# Fitting a minibinder to an IS200/IS605 family transposase

How can a small protein cover greasy side chains without stranding the polar groups between them? This site on an IS200/IS605 family transposase from Cyanophyceae presents a helix bearing isoleucines and a tyrosine, strands bearing valines, histidines and tyrosines, and loops with serines and charged residues. Burying nonpolar surface is generally favorable, but a polar group that loses its water needs a new partner.

Target sequence: MASRKGSHSVFSIHLHLVFVTKYRRKAIIAPMLEQLHEIFASVCIKTKCRLIEFSGEVDHVHLLIDFHPDNNLSVLVGSLKSSSSRIIQKEFSEHLSTFYSKPVLWSSSYYVASTGGAPIERIKQYIQSQEVPKE

Starting minibinder, 76 residues: SEEEENDQYVMQTLAAAFDGKKEEVIKKIENMSDKQFKILKDKLEEEFKKDGDIELGKGVTKDDMIGIFLAFIGMQ

Predicted structure:
């Protein structure tokens, strides 16, 4: 659960972000993940945030961010996506050209949630609240 | 009814995600009708939002949704 204090207080809001590659192409490789980690951490520092956790697979990444209230969420998401896309496209241009005909990395969509429990636990709670048998 | 069948399909997809069945989740989302996919999006935004702030970006596709659920499974 994120906690919040008054108008001039320090507070902690933890956000889960998921970015998916455009068309869910399996374009992410290990050296790319290493650089993404650095880029996302740097963007967070510049905006008074902190990247708490980072992980990814071939088609998506997950970020856990300590979010500073001076930021607009959609602006932060935009900065994370645009900085990573620009740098990764430059550094891995040959690799990415096998997946995309245009300079792109991320889907225009994203997922964000404040921490209050793991998303899979929310799915479990929803299933349990409904009278629908498991397959 | 058609409405009950659509809800059941979506609930089966959610159950597969909870059980960590990545291949099943992929197949089920790929095979969703437009109506079923709208139900899934609505459930994520409406029901899961009640327990915490959840936001999907504009224009979420099936590919996006699959990636999101695969991330959920991996976070556990």
């Amino acid at each position: 659960m994120a906690s919040r204090k008054g108008s001039h207080s320090v507070f902690s809001i933890h956000l889960h972000l998921v970015f998916v590659t455009k068309y869910r192409r399996k374009a992410i490789i290990a050296p790319m993940l290493e650089q993404l980690h650095e880029i996302f951490a740097s963007v967070c520092i510049k905006t008074k945030c902190r990247l708490i956790e980072f992980s990814g697979e071939v088609d998506h990444v997950h970020l856990l961010i300590d979010f500073h209230p001076d930021n607009n969420l959609s602006v932060l998401v935009g900065s994370l996506k645009s900085s990573s896309s620009r740098i990764i496209q430059k550094e891995f241009s040959e690799h990415l050209s096998t997946f995309y005909s245009k300079p792109v990395l991320w889907s225009s969509s994203y997922y964000v949630a404040s921490t209050g429990g793991a998303p899979i636990e929310r799915i479990k709670q929803y299933i349990q609240s409904q009278e629908v048998p498991k397959e | 009814s058609e409405e009950e069948e659509n809800d059941q399909y979506v609930m089966q997809t959610l159950a597969a995600a909870f059980d960590g069945k990545k291949e099943e989740v992929i197949k089920k989302i790929e095979n969703m009708s437009d109506k079923q996919f709208k139900i899934l999006k609505d459930k994520l935004e409406e029901e899961f939002k009640k327990d915490g702030d959840i936001e999907l970006g504009k224009g979420v596709t099936k590919d996006d949704m699959i990636g999101i659920f695969l991330a959920f499974i991996g976070m556990q």

All structures and outcomes here are computed, not measured, with each effect judged by comparing predicted interfaces. Each mutant is made from, and compared with, the current lead, which at first is the starting design.

## Ile66Trp

Is Ile66Trp expected to enhance or reduce affinity?

Prediction: It is expected to reduce affinity greatly. Ile66, in binder helix 4, rests against target Arg24. With tryptophan there, the binder cannot be placed reliably, so the new contacts are unknown. The large indole may simply not fit.

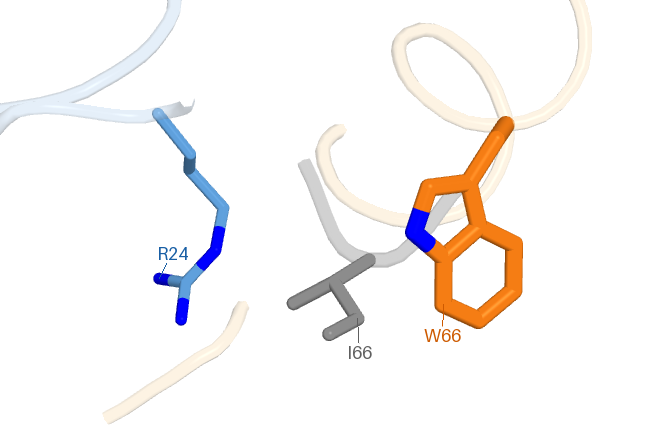
Ile66Trp laid onto the earlier pose, with the old side chain gray, the new one orange and target Arg24 blue. These views use one predicted model apiece and draw its polar contacts as dashes; some don't hold up in repeat predictions, and the text doesn't count them.

## Glu55Val

Does Glu55Val leave affinity intact?

Prediction: No, predicted affinity increases, and this mutant becomes the current lead. In this binder loop, both residues touch target Val112 and share a backbone hydrogen bond with it. Elsewhere, binder Met11 loses target Val132. Valine is uncharged and favors extended backbones, which plausibly suits pairing with a target strand.

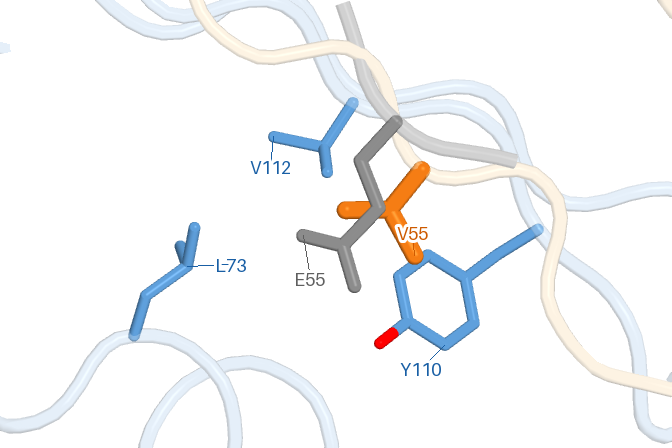
Glu55Val beside target Leu73, Tyr110 and Val112.

## Lys22Ala

If Lys22Ala were the only difference from the current lead, would binding remain the same?

Prediction: No, it is predicted to decrease. Lys22, in binder helix 2, only grazes target Glu57, and alanine has no lasting target contact. So marginal a contact does not clearly explain the loss.

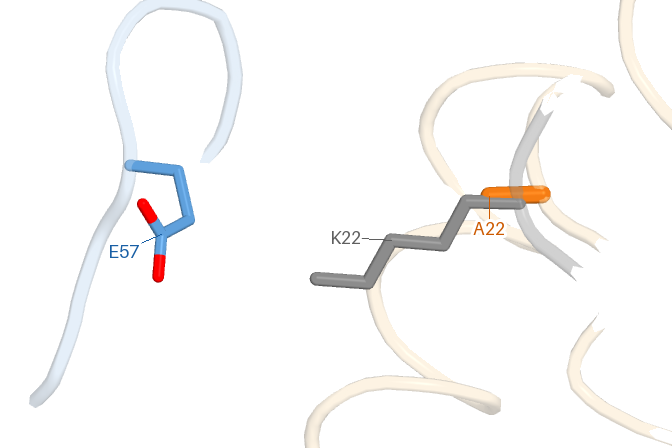
Lys22Ala near target Glu57.

## Leu14Gly

Is Leu14Gly expected to enhance or reduce affinity?

Prediction: It is expected to reduce it. Leu14, in binder helix 1, lies against target Ile123 and Tyr126, and glycine holds neither. The binder shifts: its Lys28 and Ile29 reach target Ile127, while its Asp53 loses a backbone hydrogen bond to target Ser114. Glycine probably removes a nonpolar anchor and may also loosen the helix.

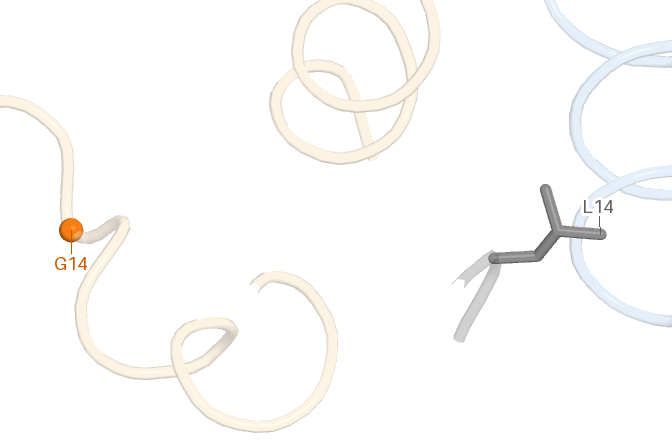
Leu14Gly, with the old binder laid onto the new pose.

## Met11Ile and Ile66Pro

Do Met11Ile and Ile66Pro together leave affinity intact?

Prediction: No, predicted affinity drops sharply. In the current lead, Met11 of helix 1 meets target Tyr126, Ile127 and Gln130, and Ile66 meets target Arg24. No dependable arrangement emerges for the mutant. Proline may disrupt helix 4, but neither substitution can be blamed separately.

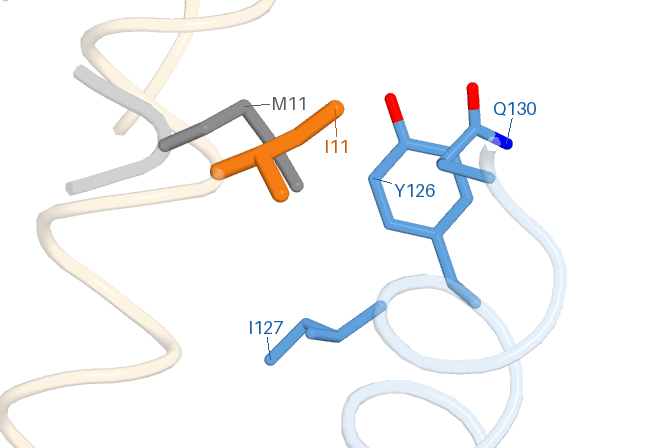
Met11Ile with target Tyr126, Ile127 and Gln130.

## Ala71Leu

With Ala71Leu as the only change, would binding remain the same?

Prediction: No, modelled binding would decrease greatly. Ala71, in binder helix 4, sits against the target's strand residues Val18 and His60. With leucine, the binder's placement becomes uncertain, suggesting that this spot has room for a methyl group and little more.

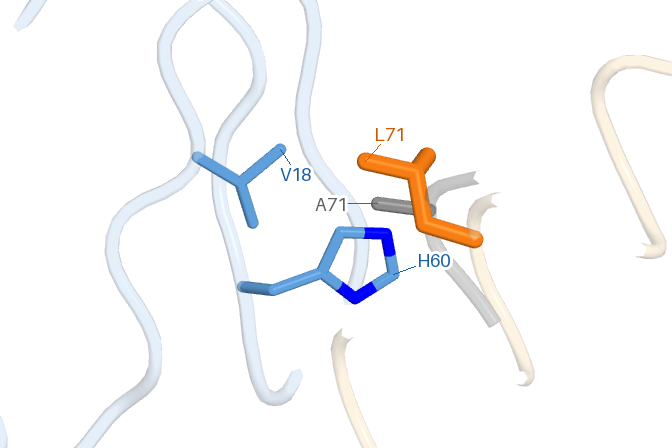
Ala71Leu with target Val18 and His60.

## Phe18Val

Is Phe18Val expected to enhance or reduce affinity?

Prediction: It is expected to enhance it, and the substitution is carried forward. Phe18, in binder helix 1, contacts target Lys124. Valine keeps that contact and adds target Ile123, which binder Phe72 now reaches too. A smaller side chain may let the binder settle closer to the target helix.

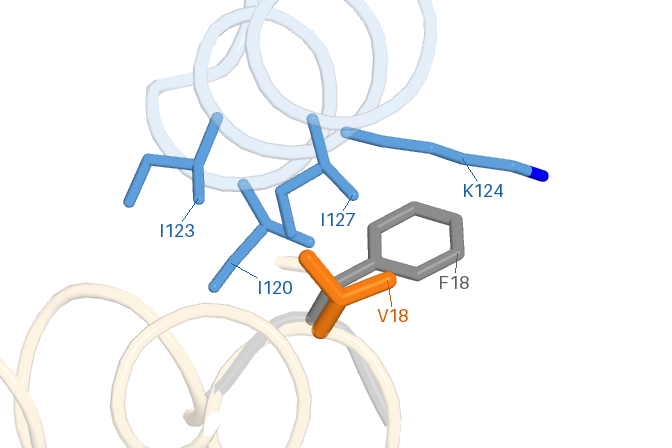
Phe18Val beside target Ile120, Ile123, Lys124 and Ile127.

## Val55Tyr

Does Val55Tyr leave affinity intact?

Prediction: Yes, computed affinity is about the same, and the current lead keeps valine. Tyrosine preserves the backbone hydrogen bond with target Val112 but moves its side-chain contact to target Tyr110, while binder Phe48 gains target Tyr111. Valine and tyrosine both suit strands, which may matter more here than size.

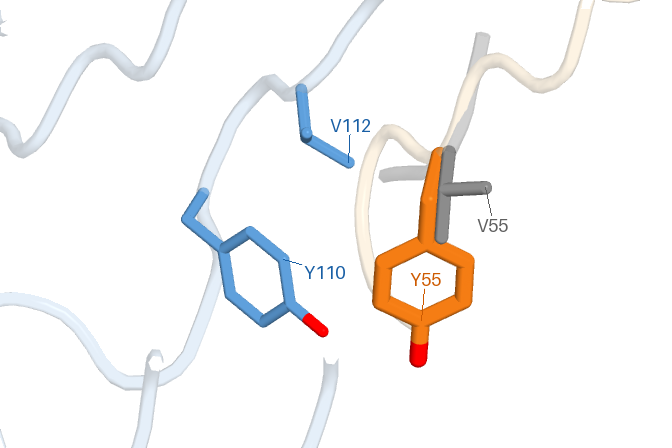
Val55Tyr beside target Tyr110 and Val112.

## Ile26Thr and Asp64Tyr

If Ile26Thr and Asp64Tyr were the only differences, would binding remain the same?

Prediction: No, it is predicted to decrease. Position 26, in binder helix 2, only brushes target Arg24 either way. Asp64, in helix 4, hydrogen-bonds to target Ser107 and Ser109. Tyrosine instead lies against target Val20, Ser109 and Tyr110 and bonds to the Tyr110 backbone, while binder Val55 loses its pairing with target Val112. The lost hydrogen bonds may outweigh the new contacts, although Thr26 could also contribute.

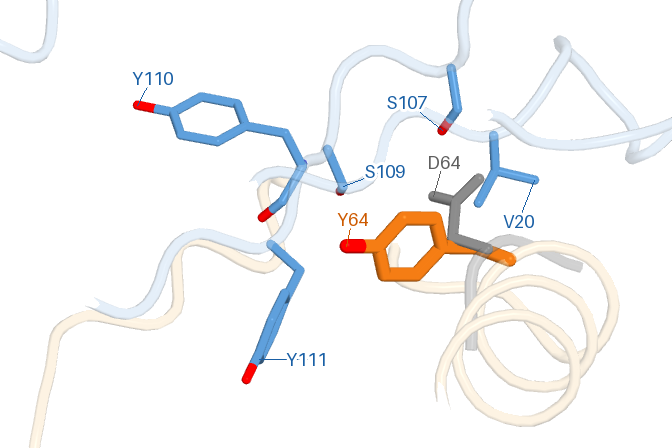
Asp64Tyr among target Val20, Ser107, Ser109, Tyr110 and Tyr111.

## Gly67Val

Is Gly67Val expected to enhance or reduce affinity?

Prediction: A large reduction is expected. Gly67, in binder helix 4, skims target Val18, Val20, Arg24 and His60. Valine presses on the last three, but binder Leu56, Ala71 and Met75 lose target Tyr111, His60 and His62, respectively. The added bulk probably props the helix away from the strands.

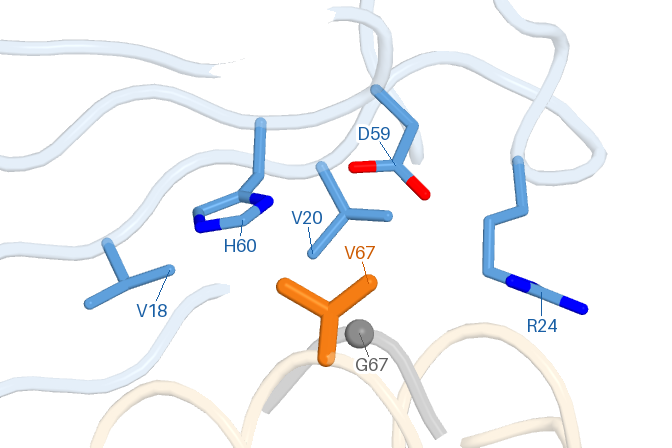
Gly67Val among target Val18, Val20, Arg24, Asp59 and His60.

## Val18Ala and Lys22Glu

Do Val18Ala and Lys22Glu in the binder leave affinity intact?

Prediction: Yes, predicted affinity is roughly intact, and neither is carried forward. Ala18 keeps target Lys124 but loses Ile123, Glu22 gives up the salt bridge that Lys22 makes with target Glu57 in the current lead, and binder Met75 gains target His16. The lost contacts appear dispensable, unless the two substitutions offset each other.

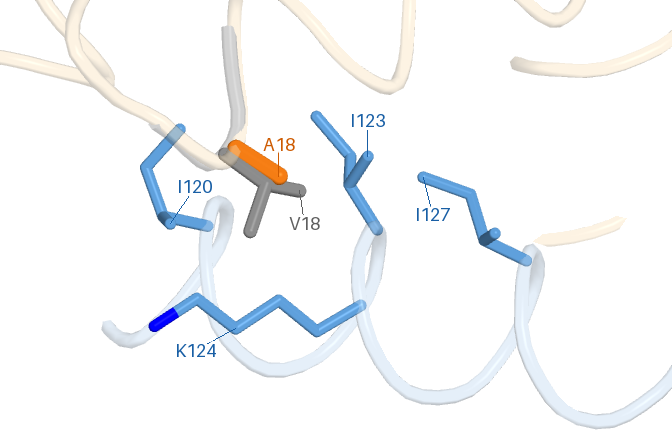
Val18Ala beside target Ile120, Ile123, Lys124 and Ile127.

## Lys43Leu

With Lys43Leu as the only change, would binding remain the same?

Prediction: Yes, modelled binding would stay about the same, so lysine remains. Lys43, in binder helix 3, both leans on and hydrogen-bonds to target Tyr126. Leucine keeps only the packing, suggesting that the hydrogen bond adds little.

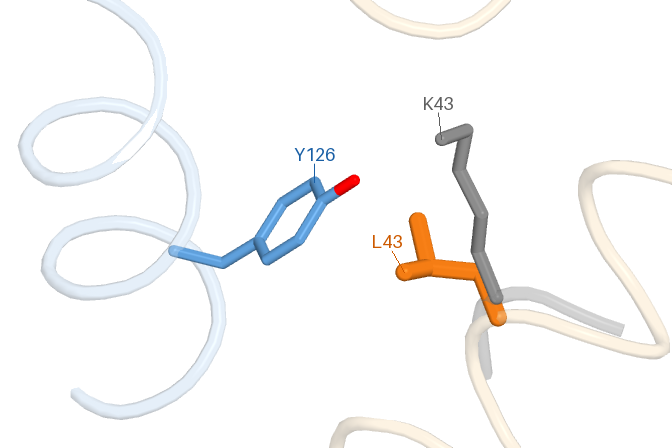
Lys43Leu beside target Tyr126.

## Leu14Ile

Is Leu14Ile expected to enhance or reduce affinity?

Prediction: It is expected to reduce it. Binder Leu14 now spans target Ile123, Tyr126 and Ile127, whereas isoleucine misses Tyr126. The two side chains are isomers, so shape is the likely cause: isoleucine branches nearer the backbone.

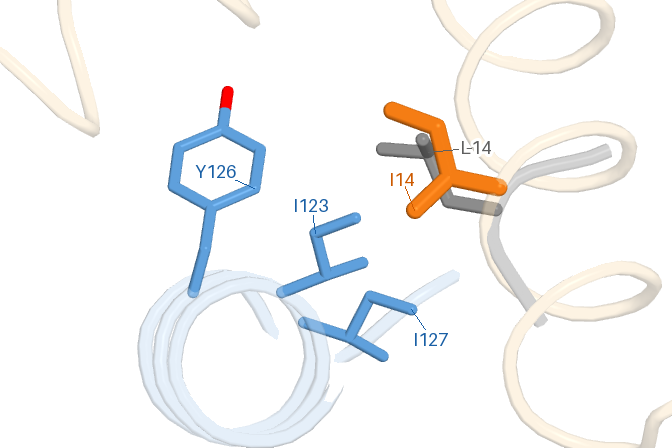
Leu14Ile beside target Ile123, Tyr126 and Ile127.

## Glu47Ile and Asp53Ile

Do Glu47Ile and Asp53Ile together leave affinity intact?

Prediction: No, predicted affinity increases, and both enter the current lead. In binder helix 3, Glu47 contacts only target Tyr126, while Ile47 also covers Arg122 and Ile123. In the following loop, Ile53 trades a backbone hydrogen bond with target Ser114 for contact with Ala113. Binder Asp51 now bonds to Ser114, and binder Glu46 reaches Tyr126, although binder Phe48 loses Ile123. Replacing acids near nonpolar surface plausibly makes burial cheaper, but the credit belongs to the pair.

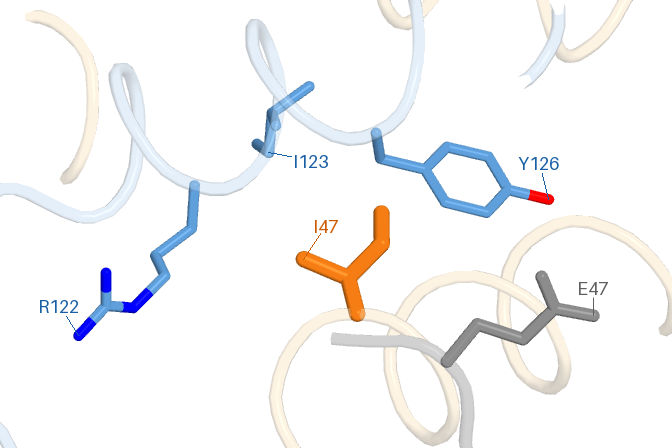
Glu47Ile beside target Arg122, Ile123 and Tyr126.

## Phe69Tyr and Ala71Leu

If Phe69Tyr and Ala71Leu were the only differences, would binding remain the same?

Prediction: No, computed binding would fall steeply. In binder helix 4, Phe69 has a faint contact with target Ile123 that tyrosine lacks. Leu71 keeps target Val18 but exchanges His60 for His62 and Tyr111, and binder Met75 moves from target His62 to His16. Crowding by leucine is the likelier cause, since Ala71Leu alone also fares badly in an earlier lead.

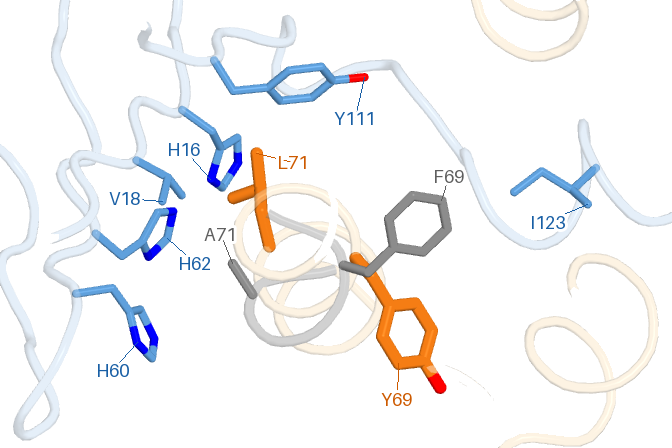
Ala71Leu and Phe69Tyr with target His16, Val18, His60, His62, Tyr111 and Ile123.

## Asp19Glu and Ile47Glu

Are Asp19Glu and Ile47Glu together expected to enhance or reduce affinity?

Prediction: They are expected to reduce it, so the current lead stands. Neither residue at position 19, in binder helix 1, holds a target contact. Glu47 retains target Tyr126 but loses Arg122 and Ile123, and binder Glu46 leaves Tyr126. This points toward position 47, though an indirect effect of Glu19 remains possible.

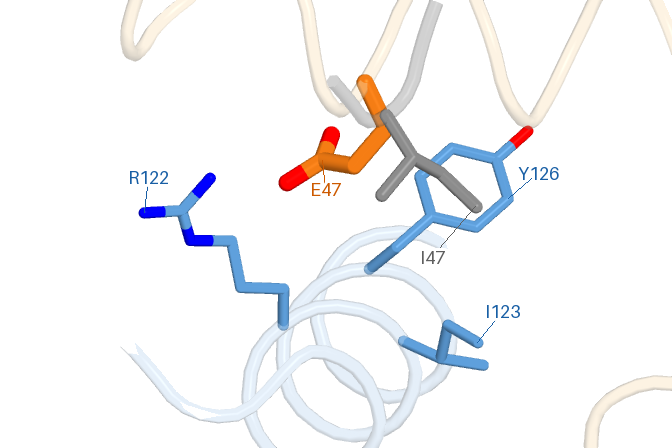
Ile47Glu beside target Arg122, Ile123 and Tyr126.

## Glu55Val, Phe18Val, Glu47Ile and Asp53Ile together

The best design in the series carries these four substitutions and is predicted to bind far better than the start, with a confidently modelled interface.

Final sequence: SEEEENDQYVMQTLAAAVDGKKEEVIKKIENMSDKQFKILKDKLEEIFKKDGIIVLGKGVTKDDMIGIFLAFIGMQ

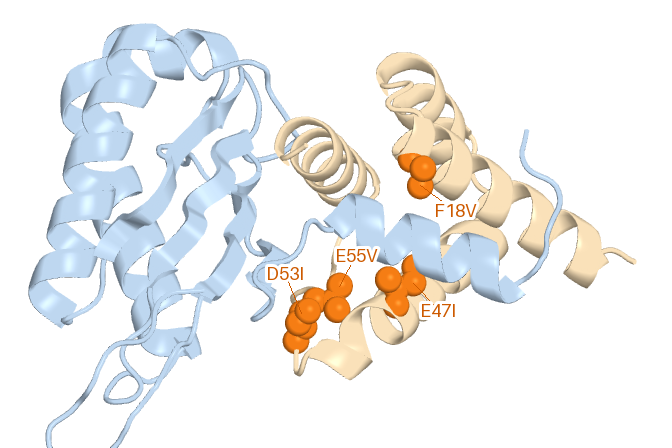
The final complex, with the target pale blue, the binder pale orange and side chains that differ from the start as orange spheres.

What does this target want from a binder? Against the target helix around Ile123 and Tyr126, the predictions favor well-fitted nonpolar side chains: leucine at binder position 14, something smaller than phenylalanine at 18, and isoleucine at 47, introduced together with isoleucine at loop position 53. Binder Met11 and Phe72 also cover this helix. Beside the target strand containing Val112, they favor backbone pairing and an uncharged, strand-friendly residue at binder position 55, although Ile54 supplies that pairing in the final design.

In binder helix 4, the predictions favor small residues at 67 and 71, isoleucine at 66 against target Arg24, and probably aspartate at 64 for the target's serines. They argue against adding bulk where this helix meets the target, and against removing or rebranching the side chain of binder Leu14.